Researcher: A tryptophan in a lysine-rich loop marks this site on 50S ribosomal protein L22 from Bacillota.

The target sequence is: MSKKKIEQSVRHRATELIKEKGYISPVDLLVKMERLTSKQVEDWRFKRIPYLERVTVGNLAKLNHTMKALKKFANEQNLKPSITTYKSWGKGPKKLLRFSKTGNPYMEELYSTHYVRVKSKRKSEAEKKDE

The starting minibinder, 63 residues long, is: SFEERIKEIVREIPEKMTENFLDELIRILRNYPGREEFLKDLIDAAEEGGLAELVHIFERALQ

Folding the sequences together gives this model.
């Protein structure tokens, strides 16, 4: 898939996620784009897969472009970035899940940043401000 | 109690918080006495359990 087609797919699927859930996570986006399955995400949650990229469709360059396209779209839509924490499921102590092969902090932050639709108060503030 | 059980699931066994379970929980909470305090407790439990989408869902339910 070309970089332009990736950007188009990101915009389309991210719009669906905002309507459905009110936020976008990179993991949900990759499932919507058919780069991950829900089963693979579950396996990763239970630590049956050591890092998410191992099973994600696409080379590193395409995944990086996908994350950049998502960040750009989120900024255009005035979504609030929220750095989150993913912990393992199952018995025993909860451990941080890893997204990237190396665990690079930059990549880990990109994958763990959710983009949240904020409650609209612009109408009320605009009415108070202008009136 | 109901509240303690839900908080335990969110904190310890978040895999049980399926979409259908969450929809039913949010429906019950619509008119639940003390919903704001309970939802704030659920947000804390979700942060502790490391399932960030639950935080967003519960924060939206507070609105």
């Amino acid at each position: 898939m070309s970089k332009k087609k990736i950007e188009q797919s990101v915009r389309h699927r991210a719009t669906e996620l905002i309507k459905e859930k009110g936020y976008i996570s990179p993991v949900d986006l990759l499932v919507k784009m058919e780069r991950l399955t829900s089963k693979q995400v579950e396996d990763w949650r239970f630590k049956r897969i050591p890092y998410l990229e191992r099973v994600t469709v696409g080379n590193l360059a395409k995944l990086n472009h996908t994350m950049k396209a998502l960040k750009k779209f989120a900024n255009e839509q005035n979504l609030k970035p929220s750095i989150t924490t993913y912990k393992s499921w199952g018995k025993g102590p909860k451990k941080l899940l890893r997204f990237s092969k190396t665990g690079n902090p930059y990549m880990e932050e990109l994958y763990s940043t959710h983009y949240v639709r904020v409650k609209s108060k612009r109408k009320s503030e605009a009415e108070k401000k202008d009136e | 109690s109901f509240e303690e059980r839900i908080k335990e699931i969110v904190r310890e066994i978040p895999e049980k918080m399926t979409e259908n379970f969450l929809d039913e929980l949010i429906r019950i909470l619509r008119n639940y006495p003390g919903r704001e305090e309970f939802l704030k407790d659920l947000i804390d439990a979700a942060e502790e359990g490391g399932l960030a989408e639950l935080v967003h869902i519960f924060e939206r339910a507070l609105q």

How should I read the comparisons?

Modeller: Every structure is computed, and every verdict on binding comes from assessing a predicted interface, with nothing measured. Each trial is compared with the parent, the best design so far.

Researcher: Binder Pro14, in a loop, just grazes target Trp89 and Lys94. What does Pro14Glu do?

Modeller: The variant is less likely to bind, by the model. It has no reliable placement, so its contacts are unknown. Proline's rigidity may help shape the loop.

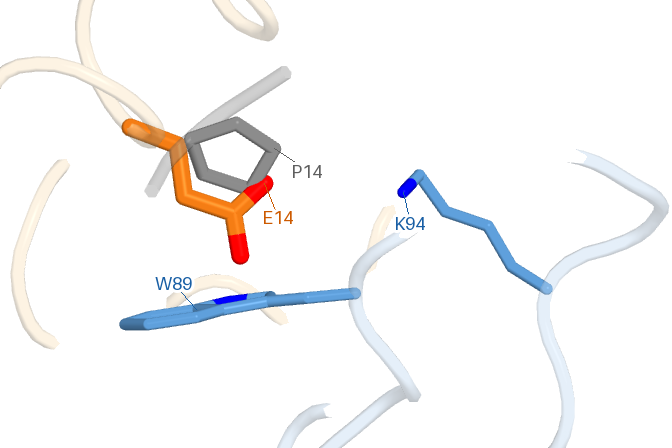
Pro14Glu overlaid on the parent's pose, with the old side chain gray, the new one orange, and target Trp89 and Lys94 blue. Throughout, dashed lines are the polar contacts of just the one model drawn; the text follows the consensus of the predictions, so the two can differ.

Researcher: Glu53, on binder helix 4, rests against target Tyr23 and forms a salt bridge with Arg45. And Glu53Ile?

Modeller: Predicted binding becomes less likely, and the docking is uncertain. Isoleucine cannot pair with arginine's charge, a plausible cost.

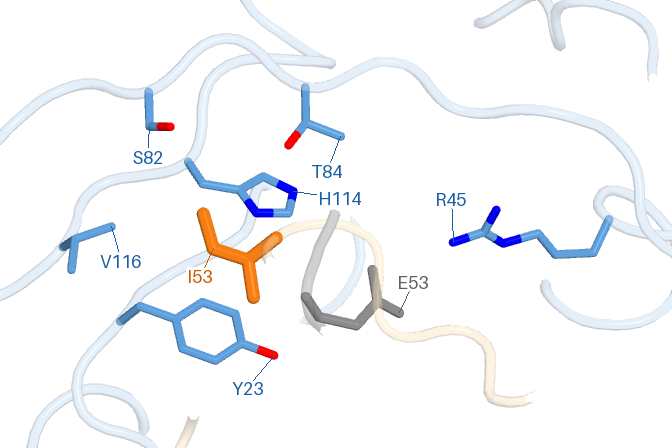
Glu53Ile with target Tyr23, Arg45 and His114.

Researcher: On the same helix, His56 lies against target Tyr23, His114 and Val116, hydrogen bonding to His114. How does His56Lys fare?

Modeller: The model rates it less likely to bind and cannot place it securely. A flexible, charged chain may substitute poorly for a compact ring.

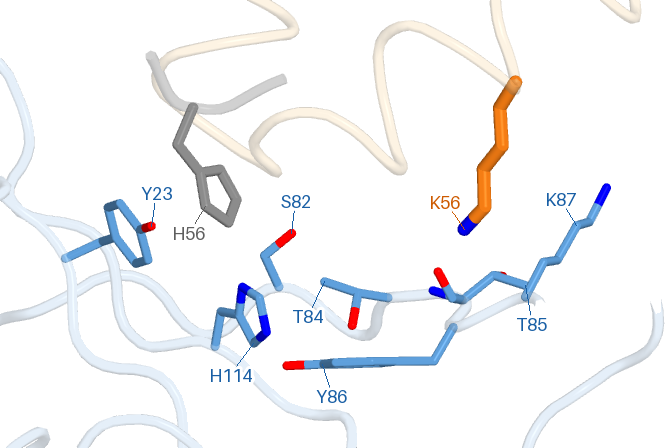
His56Lys overlaid on the parent's pose, near target Tyr23, Thr84 and His114.

Researcher: Glu12, on binder helix 1, has a backbone hydrogen bond to target Lys94. What about Glu12Lys?

Modeller: Binding is less likely in the prediction, with no dependable pose. Repulsion between the lysines is one possibility.

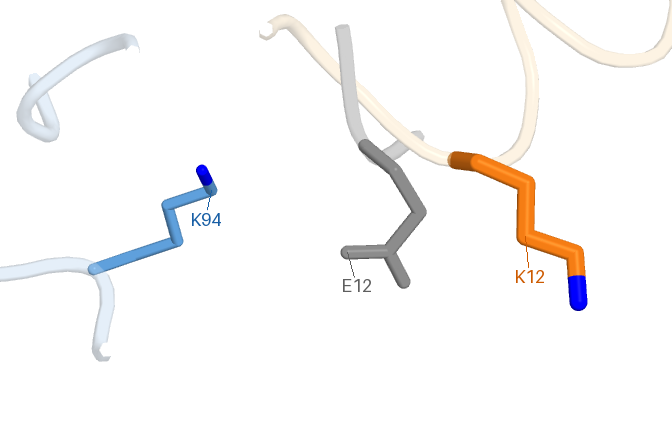
Glu12Lys beside target Lys94.

Researcher: Its binder neighbour Arg11 only brushes target Lys94. What follows from Arg11Trp?

Modeller: A lower modelled chance of binding. The arrangement is unresolved, and the faint original contact does not explain the result.

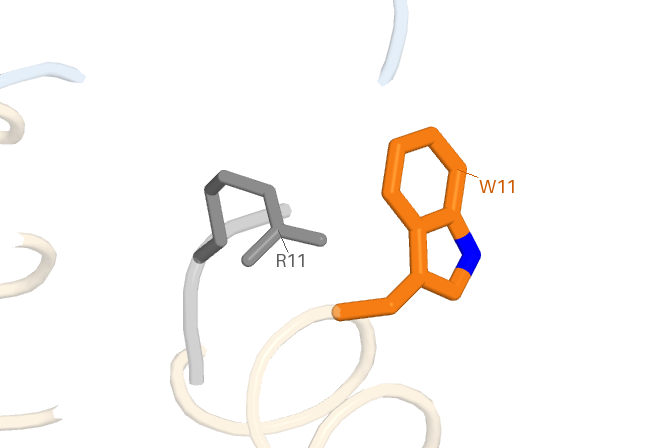
Arg11Trp overlaid on the parent's pose, with no target residue close enough to draw.

Researcher: His56Tyr changes the binder ring that meets target Tyr23, His114 and Val116. What happens?

Modeller: It comes out less likely to bind, by the model, and lacks a trustworthy pose. Tyrosine may be too long to reproduce histidine's fit and hydrogen bond.

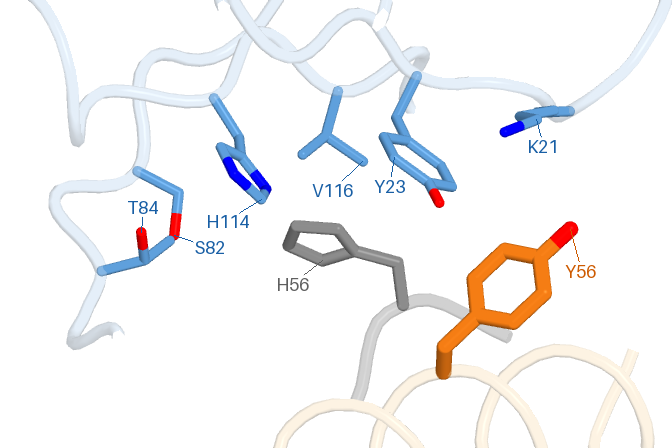
His56Tyr overlaid on the parent's pose, near target Tyr23, His114 and Val116.

Researcher: Leu51, in a binder loop, leans on target Trp89. What does Leu51Ala do?

Modeller: This design is much more likely to bind, by the model, and becomes the parent. Ala51 only skims target Arg45 and Thr85. Elsewhere, binder Glu15 gains a hydrogen bond to the target's Gly90 backbone and binder Ala52 gains packing against target Tyr86, while binder Glu53 leaves target Tyr23. Removing bulk may let neighbouring residues settle more favorably.

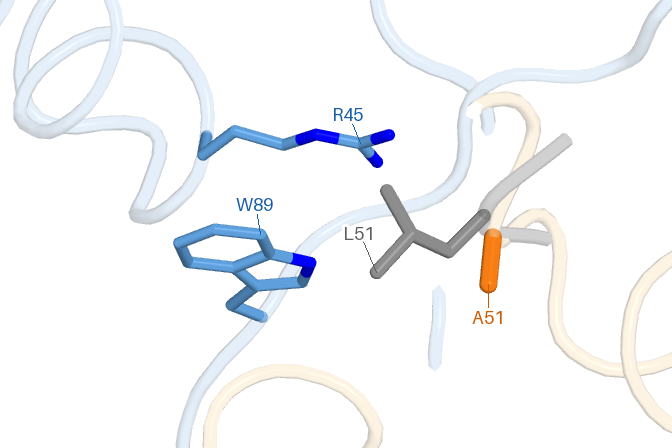
Leu51Ala with target Arg45 and Trp89.

Researcher: Binder His56 still contacts target Tyr23, His114 and Val116. How about His56Asn?

Modeller: The predicted likelihood of binding falls sharply, and no clear pose emerges. Asparagine can hydrogen bond, but probably cannot replace the ring's packing surface.

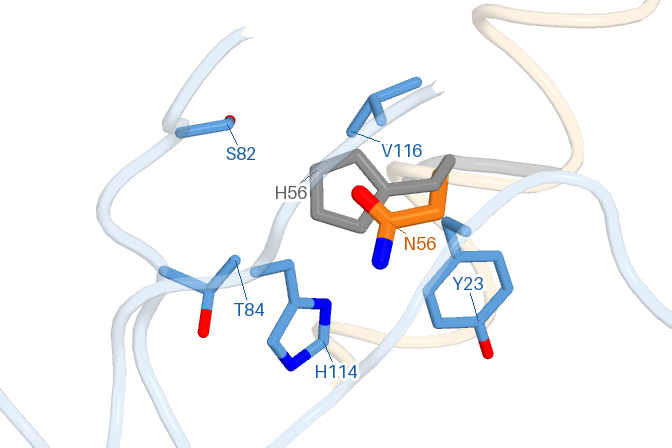
His56Asn overlaid on the parent's pose, near target Tyr23, His114 and Val116.

Researcher: And Glu12Lys on this parent, where binder Glu12 retains its backbone hydrogen bond to target Lys94?

Modeller: The model finds binding much less likely. The backbone bond survives, which suggests that the cost lies in placing positive charge near a lysine-rich loop.

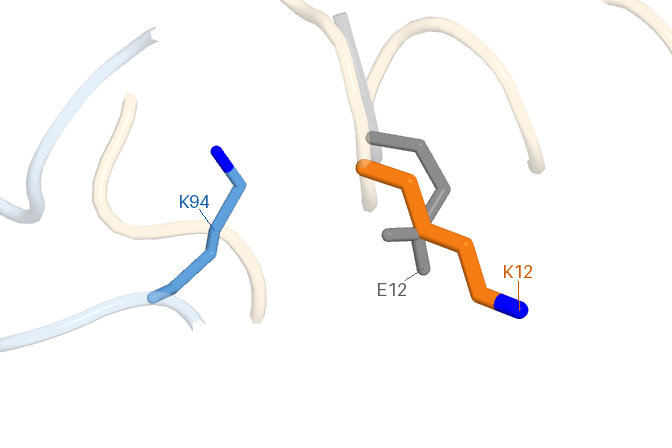
Glu12Lys next to target Lys94.

Researcher: Binder Glu53 keeps its salt bridge to target Arg45. What comes of Glu53Tyr?

Modeller: A design much less likely to bind in the prediction, with uncertain placement. Tyrosine removes the charge and adds bulk, and either could matter.

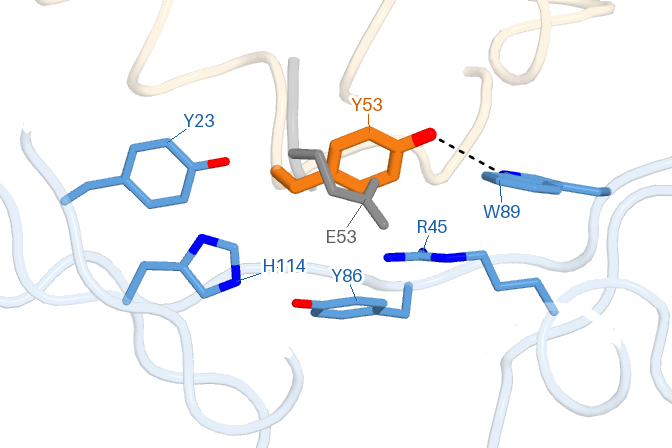
Glu53Tyr among target Tyr23, Arg45 and Tyr86.

Researcher: Binder loop residue Glu15 lies against target Trp89 and hydrogen bonds to the Gly90 backbone. What about Glu15Lys?

Modeller: By the model, binding is far less likely. No pose is convincing, but lysine cannot accept a hydrogen bond as glutamate does, and the positive target loop may repel it.

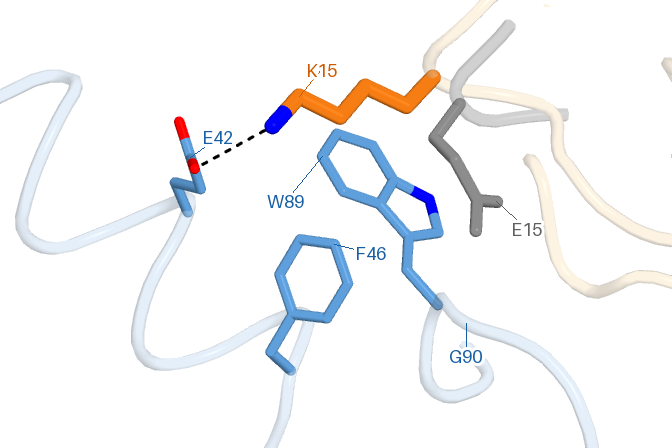
Glu15Lys with target Phe46, Trp89 and Gly90.

Researcher: Glu53Asp shortens the binder acid that pairs with target Arg45. How does it compare?

Modeller: It is predicted to be much less likely to bind. Asp53 packs against and hydrogen bonds to target Tyr23, but lacks the salt bridge and sits near the target's negative Asp28. Binder Gly50 also loses a backbone hydrogen bond to Arg45. Reach appears to matter alongside charge.

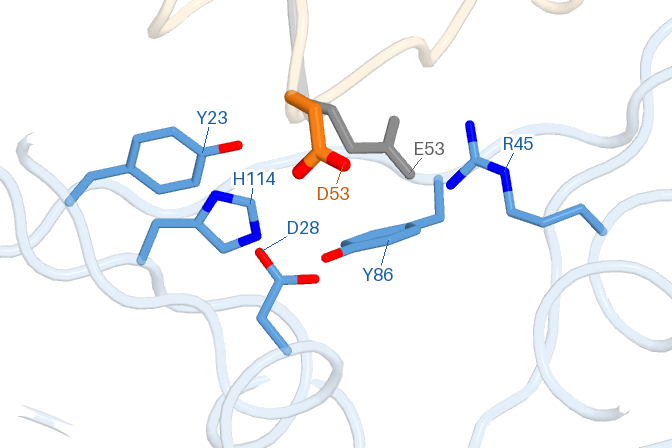
Glu53Asp with target Tyr23, Asp28 and Arg45.

Researcher: Ala52, on binder helix 4, nestles against target Thr84 and Tyr86. And Ala52Ser?

Modeller: The computed chance of binding drops steeply. Serine touches the same residues, so the contacts offer no explanation. Burying a hydroxyl without a partner might be costly.

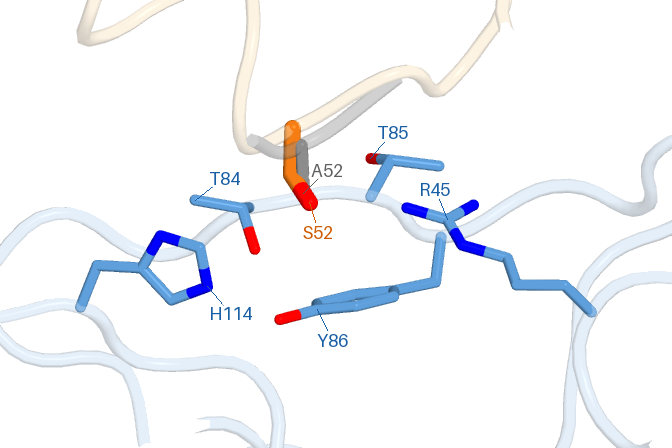
Ala52Ser beside target Thr84 and Tyr86.

Researcher: What does Ala52Ile do at that same contact with target Thr84 and Tyr86?

Modeller: It leaves the design far less likely to bind, by the model. Isoleucine meets target Thr84, Thr85 and His114 but not Tyr86, and binder His56 loses its packing against target Val116. The extra bulk may displace the helix.

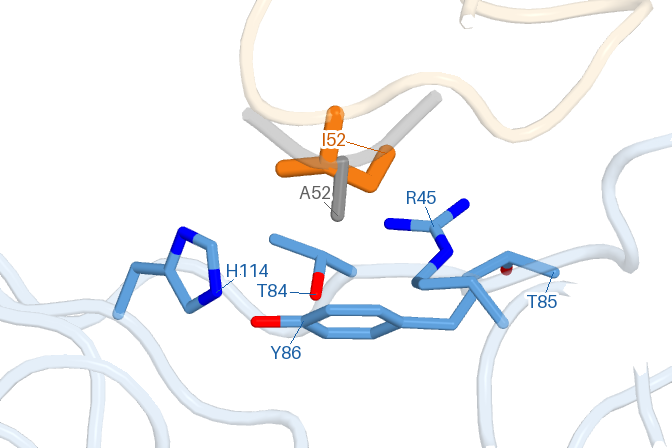
Ala52Ile among target Thr84, Thr85, Tyr86 and His114.

Researcher: Gly49, on binder helix 3, has only glancing contact with target Lys87 and Lys94. What about Gly49Ser?

Modeller: The model makes this variant more likely to bind, so the mutation joins Leu51Ala in the parent. Ser49 rests against Lys94, perhaps filling a small gap that glycine leaves open.

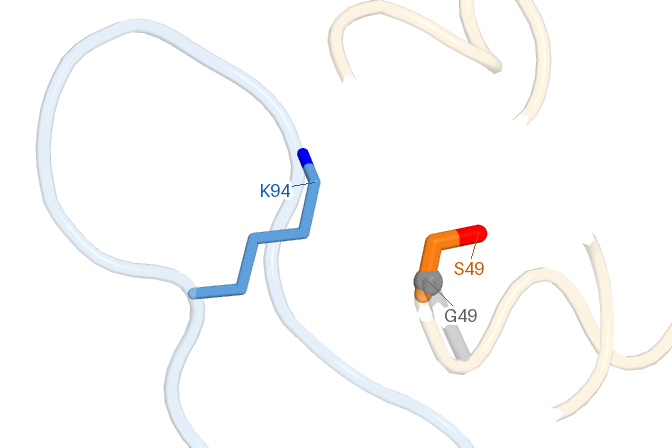
Gly49Ser beside target Lys94.

Researcher: Glu53Phe replaces the binder's salt-bridge partner for target Arg45. What is the result?

Modeller: Much less likely binding, according to the model, and no settled pose. An aromatic ring can stack with arginine, but here it seems no substitute for the charge pair.

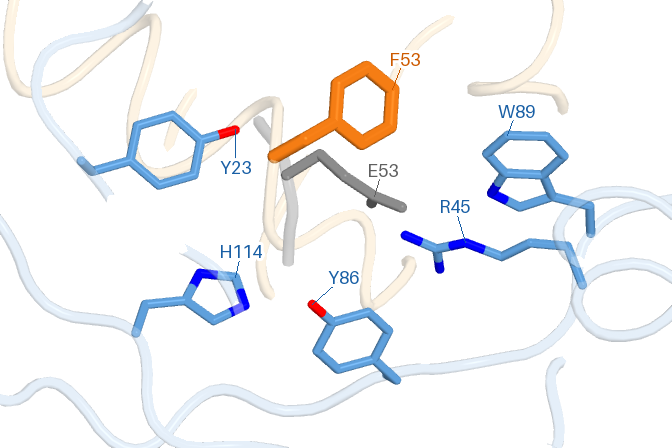
Glu53Phe among target Tyr23, Arg45 and Tyr86.

Researcher: With binder Ser49 against target Lys94, how does Ser49Thr fare?

Modeller: Its predicted chance of binding is far lower. Thr49 merely grazes target Lys87, and hydrogen bonds disappear between binder Glu15 and target Gly90, and between binder His56 and target Ser82. The branched side chain may shift how the binder sits.

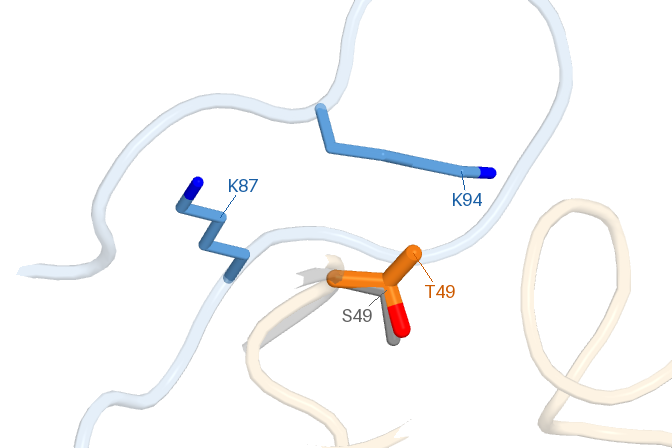
Ser49Thr with target Lys87 and Lys94.

Researcher: In this parent, binder His56 contacts target Tyr23, His114 and Val116, with hydrogen bonds to Ser82 and His114. What does His56Lys do here?

Modeller: The model judges it much less likely to bind and gives no reliable arrangement. Lysine probably cannot supply that combination of flat packing and directed hydrogen bonds.

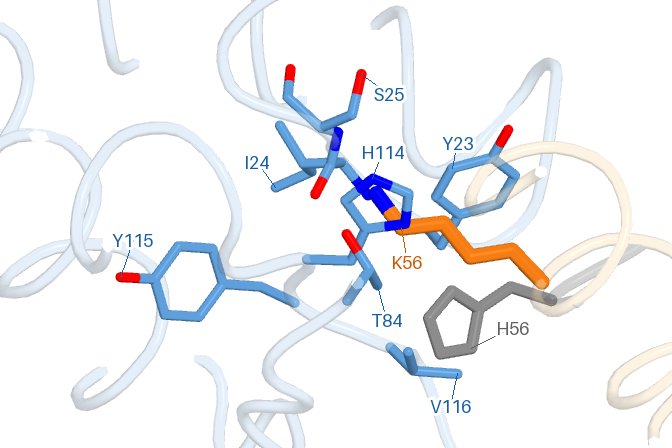
His56Lys overlaid on the parent's pose, near target Tyr23, His114 and Val116.

Researcher: Which design ranks highest overall?

Modeller: Leu51Ala/Gly49Ser, which has a confidently predicted interface and is much more likely to bind than the start, by the model.

Its sequence is: SFEERIKEIVREIPEKMTENFLDELIRILRNYPGREEFLKDLIDAAEESGAAELVHIFERALQ

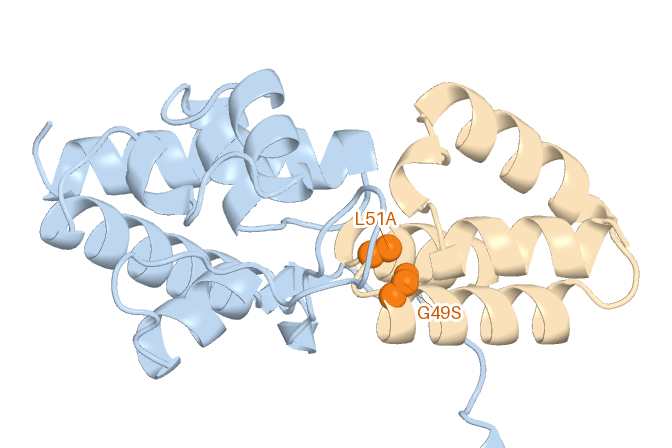
The whole final complex, with the target pale blue, the binder pale orange, and the Leu51Ala/Gly49Ser side chains as orange spheres.

Researcher: What does this target want from a binder?

Modeller: On binder helix 4, the predictions favor a small, nonpolar Ala52 against target Thr84 and Tyr86, and Glu53 with the length and charge to reach target Arg45. They also favor binder His56, whose compact ring packs among target Tyr23, His114 and Val116 while hydrogen bonding. Binder Arg60 adds contacts with target Lys21 and Gly22, though no trial tests it.

Facing the target's lysine-rich loop, the predictions prefer acidic Glu12 and Glu15 on the binder, with Pro14 and Arg11 retained. Small side chains suit binder positions 49 and 51, serine and alanine respectively, beside the backbone hydrogen bonds from binder Glu48 and Gly50 to target Lys87.

In the binder, the predictions argue against lysine at 12 or 15, extra bulk at 49, 51 or 52, a hydroxyl at 52, a shorter or uncharged residue at 53, and lysine, tyrosine or asparagine at 56.